Target, a globin family profile domain-containing protein from Trichinella: MFSCWRKKRNILQSESPITGRLLVMTNKQYKLLKKSWLALSSCHKAMEAVIYNVEDSEGEWFHALGLTSPHESDQFKQTLTSLGRMYAFFLDYCIMMVFKKPQRVADVCEYVGALHAWKKNILFDARLLLLLKNATIRYFVQLSSKKKKDFCFRVWCIFLNFIFSEVRFFKFIYSSQHNN

Starting minibinder, 68 residues: MKTAKEKLNEKLDEYYQVLKEEGGGDEDEFLRLKKEKVKEMLDILENSKENTDYDKLMIKMYKDIIEL

Predicted starting complex, target first:
């Protein structure tokens, strides 16, 4: 009886009010998420590097972002910087808000999903969203100590799987409405 | 003369410095400092004549943080 109640006191939960999807993290997991995020010397430069280093054997990633050759042109650098800043702020927002105001996070994820469904020059399918998610996870795992890599991987997987699943769901829903 | 986008990028850089420099202490004070920067960024966007769909997303997130 008491052990069951004590375990629940150490757990954070966030439920999406529309999809019913549930994010569950221990206080220790959430603390690592925040600590690894706050340890970055520059969150926007880190996410710029994540975006730049997405591995795409199909060669579609930069085109889908509206980034064209040649690499390292002023236009390419400005676009990459802008994308990194926006992605970093979105992640900071979600980390801060997900357990405090789950409805607000769901509303933001809905807006992001709708944008990706409606903008013809931003064509993200499920594969491209997966590539970005995986690149982000790898980034934090590579920064963690050898002893903490598995824990770091699990924490960022749990969090980003929730956030990206919400965005992908709303993208799918609004893609169906767009055809009307 | 600085554009609204250039002013916004400067405030975003200041916001990320708050995350880096003030994150070791009181969580309530840290949140207060973040809100101060977010209010400045919101003011820049709301006074801008041109709001992209991405600017509208940022405005929504700014307002949510301020209301936290």
């Amino acid at each position: 009886m008491f052990s069951c109640w004590r375990k629940k006191r150490n757990i954070l939960q966030s439920e999406s009010p529309i999809t019913g999807r549930l994010l569950v993290m221990t206080n220790k997991q959430y603390k690592l998420l925040k600590k690894s995020w706050l340890a970055l010397s520059s969150c926007h430069k880190a996410m710029e590097a994540v975006i730049y280093n997405v591995e795409d054997s199909e060669g579609e990633w930069f085109h889908a972002l509206g980034l064209t050759s040649p690499h390292e042109s002023d236009q390419f650098k400005q676009t990459l910087t802008s994308l990194g800043r926006m992605y970093a702020f979105f992640l900071d927002y979600c980390i801060m808000m997900v357990f405090k105001k789950p409805q607000r996070v769901a509303d933001v994820c809905e807006y992001v999903g709708a944008l990706h469904a409606w903008k013809k020059n931003i064509l993200f399918d499920a594969r491209l969203l997966l590539l970005l998610k995986n690149a982000t996870i790898r980034y934090f795992v590579q920064l963690s100590s050898k002893k903490k890599k598995d824990f770091c991987f699990r924490v960022w997987c749990i969090f980003l799987n929730f956030i990206f699943s919400e965005v992908r769901f709303f993208k799918f829903i609004y893609s169906s409405q767009h055809n009307n | 003369m600085k554009t609204a986008k250039e002013k916004l990028n400067e405030k975003l850089d200041e916001y990320y410095q708050v995350l880096k420099e003030e994150g070791g202490g009181d969580e309530d004070e840290f949140l207060r400092l973040k809100k101060e920067k977010v209010k400045e960024m919101l003011d820049i966007l709301e006074n801008s004549k041109e709001n992209t769909d991405y600017d509208k997303l940022m405005i929504k997130m700014y307002k949510d943080i301020i209301e936290l």

The target's site is mostly helical. A hydrophobic patch containing Met86, Phe89, Tyr93, Met96 and Val108 lies alongside the charged Arg85, Asp92 and Arg104. The binder meets it mainly through helices 1 and 3.

All structures here are computed, and every statement about binding comes from a prediction of the interface, not a measurement. Each variant makes substitutions in the baseline, the best binder so far, and they carry forward only if that variant replaces it.

## Variant 1: K34F

Binder Lys34, in helix 2, forms a salt bridge with target Asp92 and rests against Met96. What does K34F do?

It is expected to hurt badly, and the binder can no longer be placed with confidence. Phenylalanine cannot pair with a carboxylate, so the lost salt bridge is a likely cause.

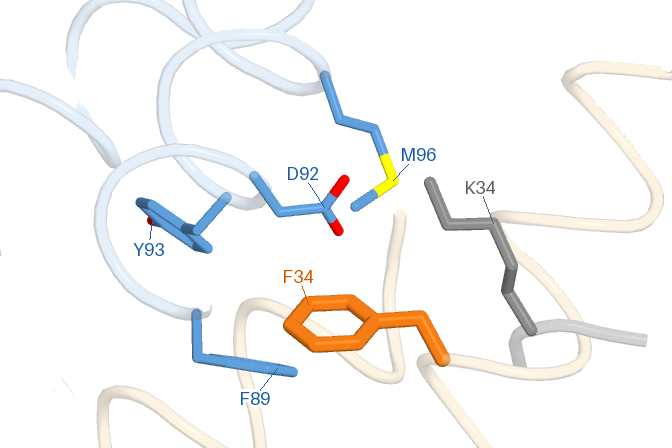
K34F overlaid on the baseline pose, with the old side chain gray, the new one orange, and target Phe89, Asp92, Tyr93 and Met96 blue. These views use one predicted model apiece and draw its polar contacts as dashes; the description keeps to bonds found in a majority of the models.

## Variant 2: D64L and L68I

Binder Asp64, in helix 3, hydrogen-bonds to target Tyr93 and pairs with Arg104. The binder's terminal Leu68 touches target Met96, Met97, Lys100 and Lys101. How do D64L and L68I fare?

The variant is a much poorer predicted binder, with no reliable pose. Losing aspartate's polar bonds may be responsible, though either substitution could contribute.

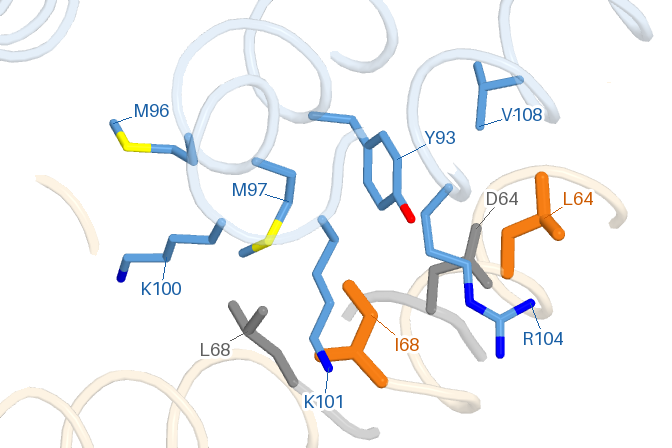
D64L and L68I beside target Tyr93, Met96, Met97 and Arg104.

## Variant 3: M58I and Y62A

Binder Met58 and Tyr62, both in helix 3, lie against target Phe89. What follows from M58I with Y62A?

Together they are expected to help, and both enter the baseline. Ile58 reaches target Met86 as well as Phe89, while Ala62 makes no lasting contact. Binder Tyr16 and Val38 gain packing against target Phe89. Smaller side chains may let their neighbors settle around that ring, but neither substitution can take sole credit.

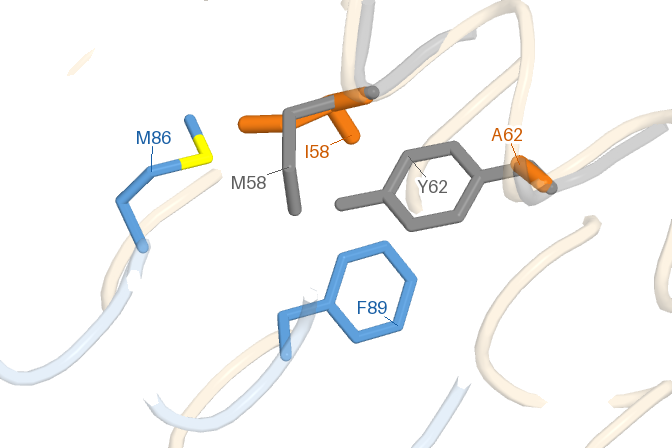
M58I and Y62A with target Met86 and Phe89.

## Variant 4: E29D and M61F

Binder Glu29, in helix 2, has no regular target partner, whereas Met61, in helix 3, sits among target Phe89, Phe90, Tyr93 and Val108. What happens with E29D and M61F?

Predicted binding is far poorer. Asp29 stays unengaged, and Phe61 trades target Tyr93 for Val112. The binder shifts, and its Asp13 loses a salt bridge to target Arg85. A rigid ring may fit this pocket less well than flexible methionine.

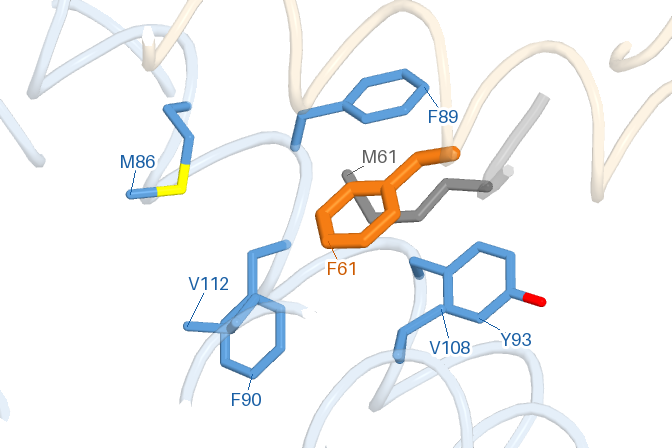
M61F among target Phe89, Phe90, Tyr93, Val108 and Val112.

## Variant 5: M41W and I65V

Binder Met41, in helix 2, touches target Phe89, and binder Ile65, in helix 3, spans target Phe89, Tyr93 and Met96. What is the effect of M41W with I65V?

The pair is expected to hurt greatly. Trp41 still meets Phe89, but Val65 keeps only Met96, and binder Leu12 and Val38 also lose Phe89. Crowding by tryptophan or valine's shorter reach could disrupt the packing.

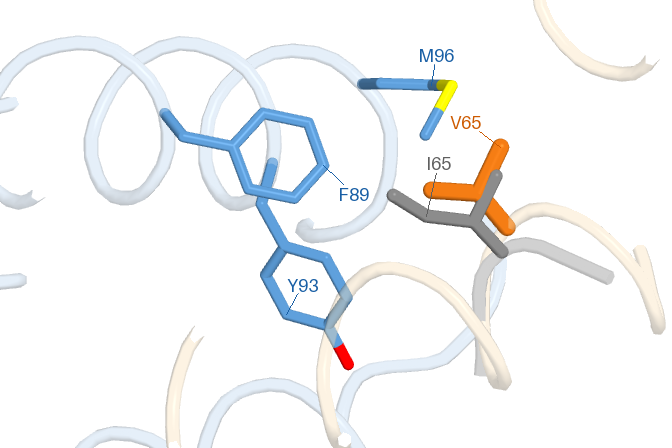
I65V beside target Phe89, Tyr93 and Met96.

## Variant 6: M61F and D64L

Binder Met61 occupies the target's aromatic pocket, and binder Asp64 bonds to target Tyr93 and Arg104. What if M61F and D64L are combined?

The result is a far poorer predicted binder whose placement is uncertain. Poor pocket fit and lost polar bonds are both plausible reasons.

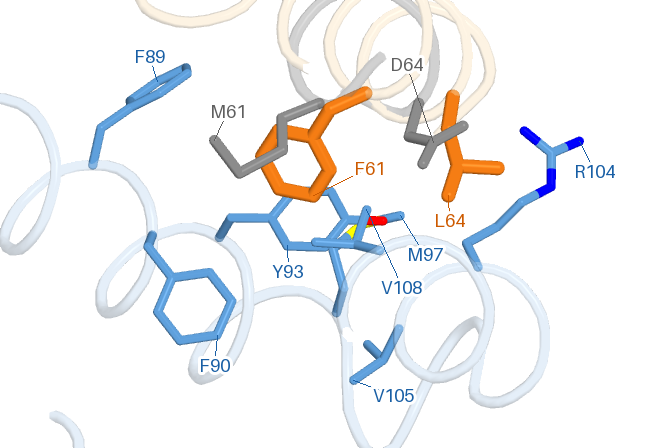
M61F and D64L overlaid on the baseline pose, near target Phe89, Phe90, Tyr93 and Arg104.

## Variant 7: M41R and D64E

Binder Met41 leans on target Phe89, while binder Asp64 links target Tyr93 and Arg104. How does M41R with D64E compare?

These substitutions are expected to hurt severely, and no dependable pose emerges. Arginine brings charge to a hydrophobic contact, and glutamate keeps the acid but lengthens it. Either might spoil the fit.

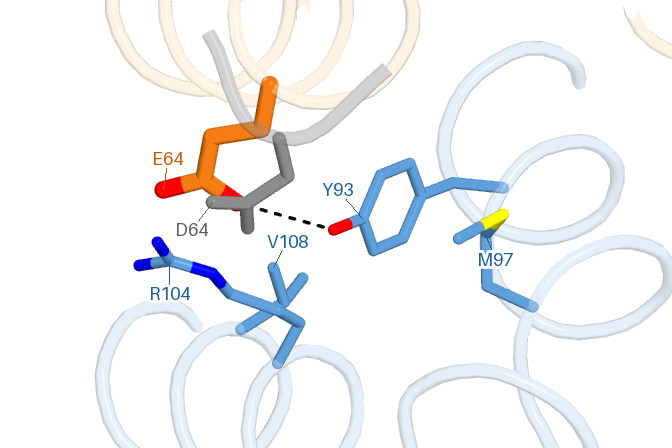
D64E near target Tyr93 and Arg104.

## Variant 8: K56L and I58E

In binder helix 3, Lys56 grazes target Tyr111, and Ile58 contacts target Met86 and Phe89. What do K56L and I58E bring?

They make a much poorer predicted binder. Leu56 remains marginal. Glu58 keeps both neighbors and pairs with target Arg85, but binder Asp13 loses its own bridge to that arginine, and binder Leu12 and Tyr15 lose target Phe89. An acid beside hydrophobic groups probably costs more than the new bridge repays.

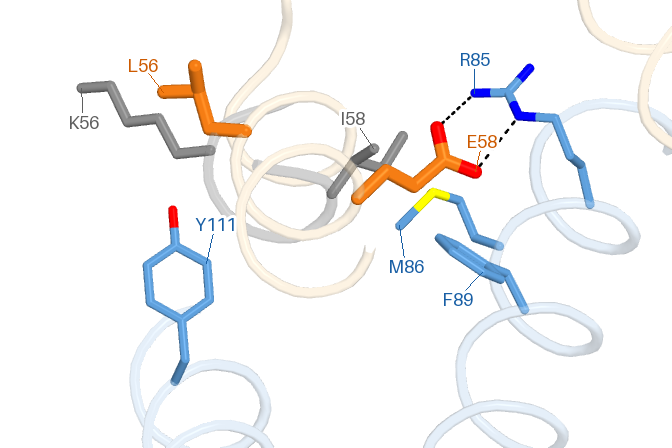
K56L and I58E with target Arg85, Met86, Phe89 and Tyr111.

## Variant 9: D13L and L31A

Binder Asp13, in helix 1, pairs with target Arg85, and binder Leu31, in helix 2, brushes target Met96. Where do D13L and L31A lead?

They are expected to hurt. Leu13 rests against target His44 and Arg85, while Ala31 has no stable contact. Nonpolar packing seems not to replace the salt bridge, although trimming Leu31 may also matter.

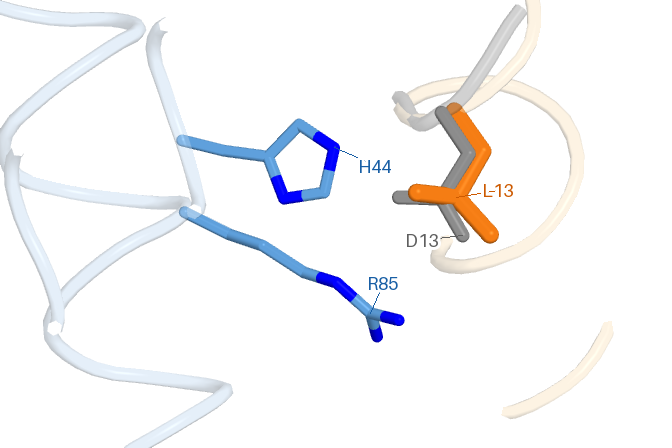
D13L beside target His44 and Arg85.

## Variant 10: I58A

Binder Ile58 sits against target Met86 and Phe89. What does I58A do alone?

A far poorer predicted binder results. Ala58 still touches both, but binder Tyr16 loses its packing against target Arg85 and Phe89. Isoleucine's bulk probably fills space that a methyl group cannot, so keeping the same partners need not mean keeping the same fit.

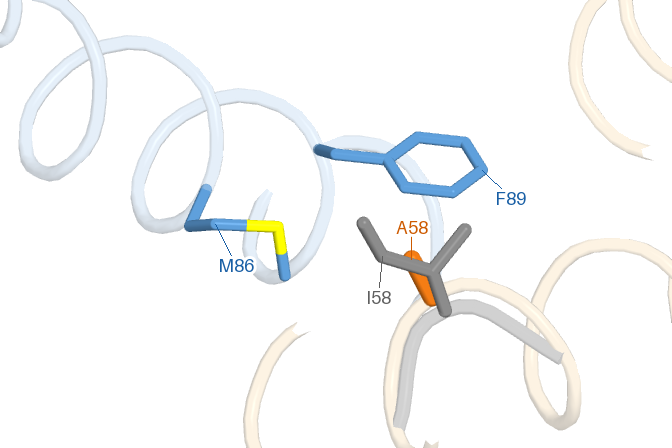
I58A with target Met86 and Phe89.

## Variant 11: Y54L

Binder Tyr54, in helix 3, contacts target Met86 and Leu115. How does Y54L fare?

Predicted binding is about the same, and the baseline keeps tyrosine. Leu54 only skims Met86, suggesting that the ring's contacts contribute little.

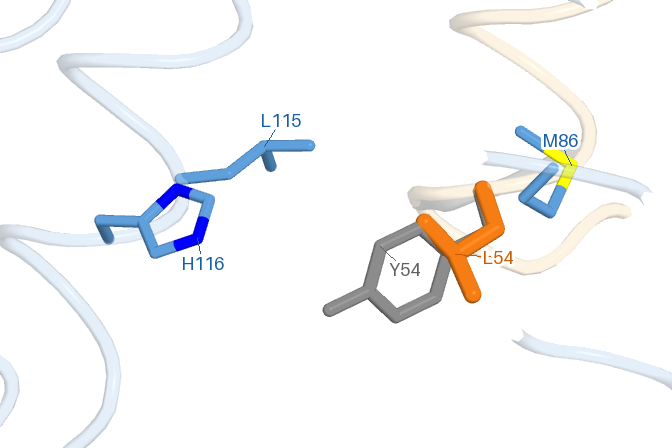
Y54L near target Met86, Leu115 and His116.

## Variant 12: Y16R and M41L

Binder Tyr16, in helix 1, nestles against target His44, Arg85, Ala88 and Phe89 and hydrogen-bonds to the backbone of Arg85 and Phe89. Binder Met41 also touches Phe89. What comes of Y16R with M41L?

This combination is expected to hurt substantially. Leu41 retains Phe89, but the pose moves, and Arg16 bonds instead to the backbone of target Trp37, Leu38 and Leu40. The bridge from binder Asp13 to target Arg85 disappears. Tyrosine may help hold helix 1 in position.

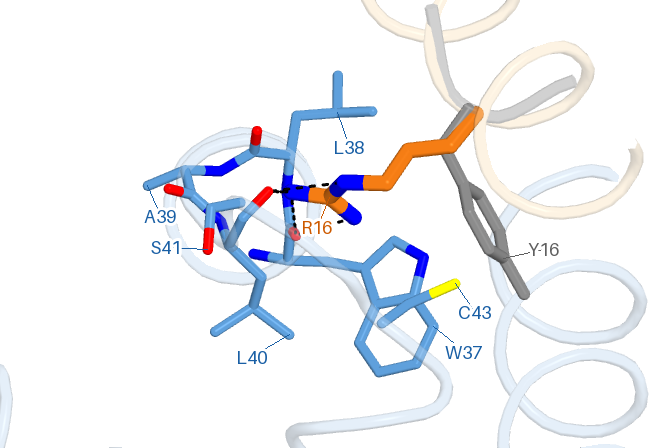
Y16R with the baseline binder overlaid on the new pose, near target Trp37, Leu38, Leu40 and Cys43.

## Variant 13: I65Y

Binder Ile65 touches target Phe89, Tyr93 and Met96. What does I65Y change?

It gives a much poorer predicted binder. Tyr65 keeps only Tyr93. Since the smaller valine also loses partners here, this spot appears to suit isoleucine's size and shape.

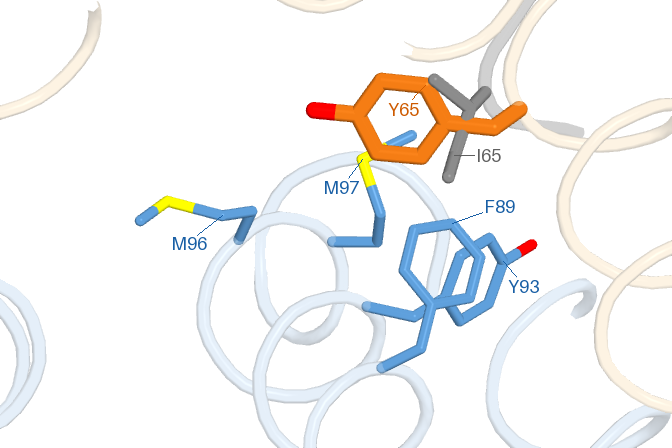
I65Y among target Phe89, Tyr93, Met96 and Met97.

## Variant 14: L68F

Leu68, in the binder's terminal loop, lies against target Met96, Met97, Lys100 and Lys101. What about L68F?

It is expected to help and joins the baseline. Phe68 keeps the same partners, and binder Ile65 gains target Met97. The broader ring probably covers the methionines and the lysines' hydrocarbon stems more fully.

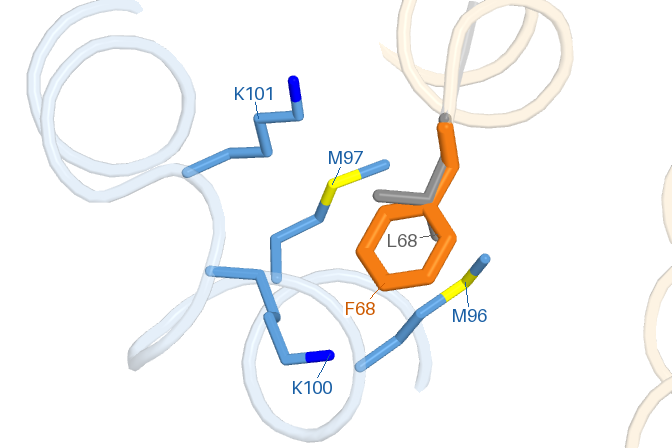
L68F with target Met96, Met97, Lys100 and Lys101.

## Variant 15: K5H

Binder Lys5, in helix 1, makes no persistent target contact. Does K5H alter the prediction?

It is expected to make little difference, so lysine stays. His5 likewise finds no regular partner, consistent with a peripheral position.

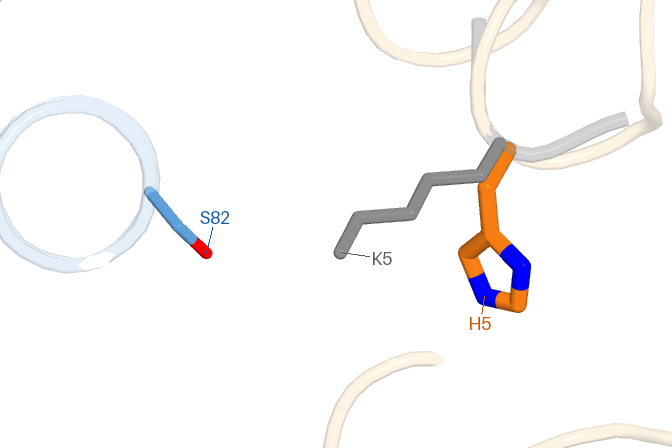
K5H with target Ser82.

## Variant 16: L31P and D64N

Binder Leu31 lightly touches target Met96, and binder Asp64 bonds to target Tyr93 and Arg104. How do L31P and D64N fare?

Predicted binding is much poorer. Asn64 keeps the Tyr93 hydrogen bond, but a backbone hydrogen bond replaces the Arg104 salt bridge. Pro31 has no lasting target contact and could distort helix 2, so the missing charge may be only part of the reason.

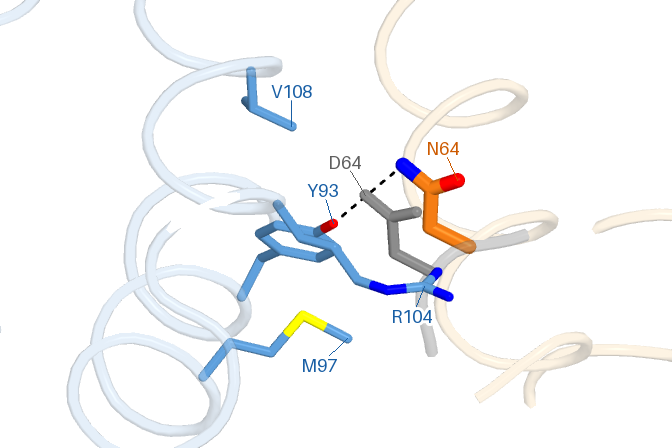
D64N beside target Tyr93 and Arg104.

## What the predictions favor

The best design carries M58I, Y62A and L68F and is a far better predicted binder than the start: MKTAKEKLNEKLDEYYQVLKEEGGGDEDEFLRLKKEKVKEMLDILENSKENTDYDKLIIKMAKDIIEF

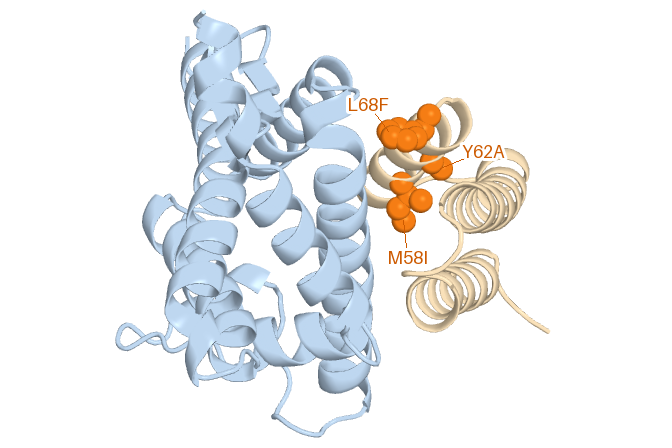
The whole complex, with the target pale blue, the binder pale orange, and the side chains from M58I, Y62A and L68F as orange spheres.

The predictions favor a close hydrophobic fit around target Phe89, supplied by binder Leu12, Tyr15, Tyr16, Val38, Met41, Ile58, Met61 and Ile65. Among the binder side chains tried, they prefer isoleucine at 58 alongside a small residue at 62, flexible methionine at 61, isoleucine at 65 and an aromatic ring at 68. Tyrosine at 16 offers both packing and hydrogen bonds to the target's backbone.

Around this core, they favor complementary charges: binder Asp13 with target Arg85, binder Lys34 with target Asp92, and binder Asp64 with target Arg104. The preferences at binder positions 13, 16, 41, 61 and 64 are less certain because they rest on paired substitutions. Positions 5 and 54 tolerate the changes tried.

The predictions disfavor replacing those salt bridges with hydrophobic groups, putting charges into the packing around target Phe89, shrinking binder position 58 to alanine, or placing aromatic rings at binder positions 61 and 65.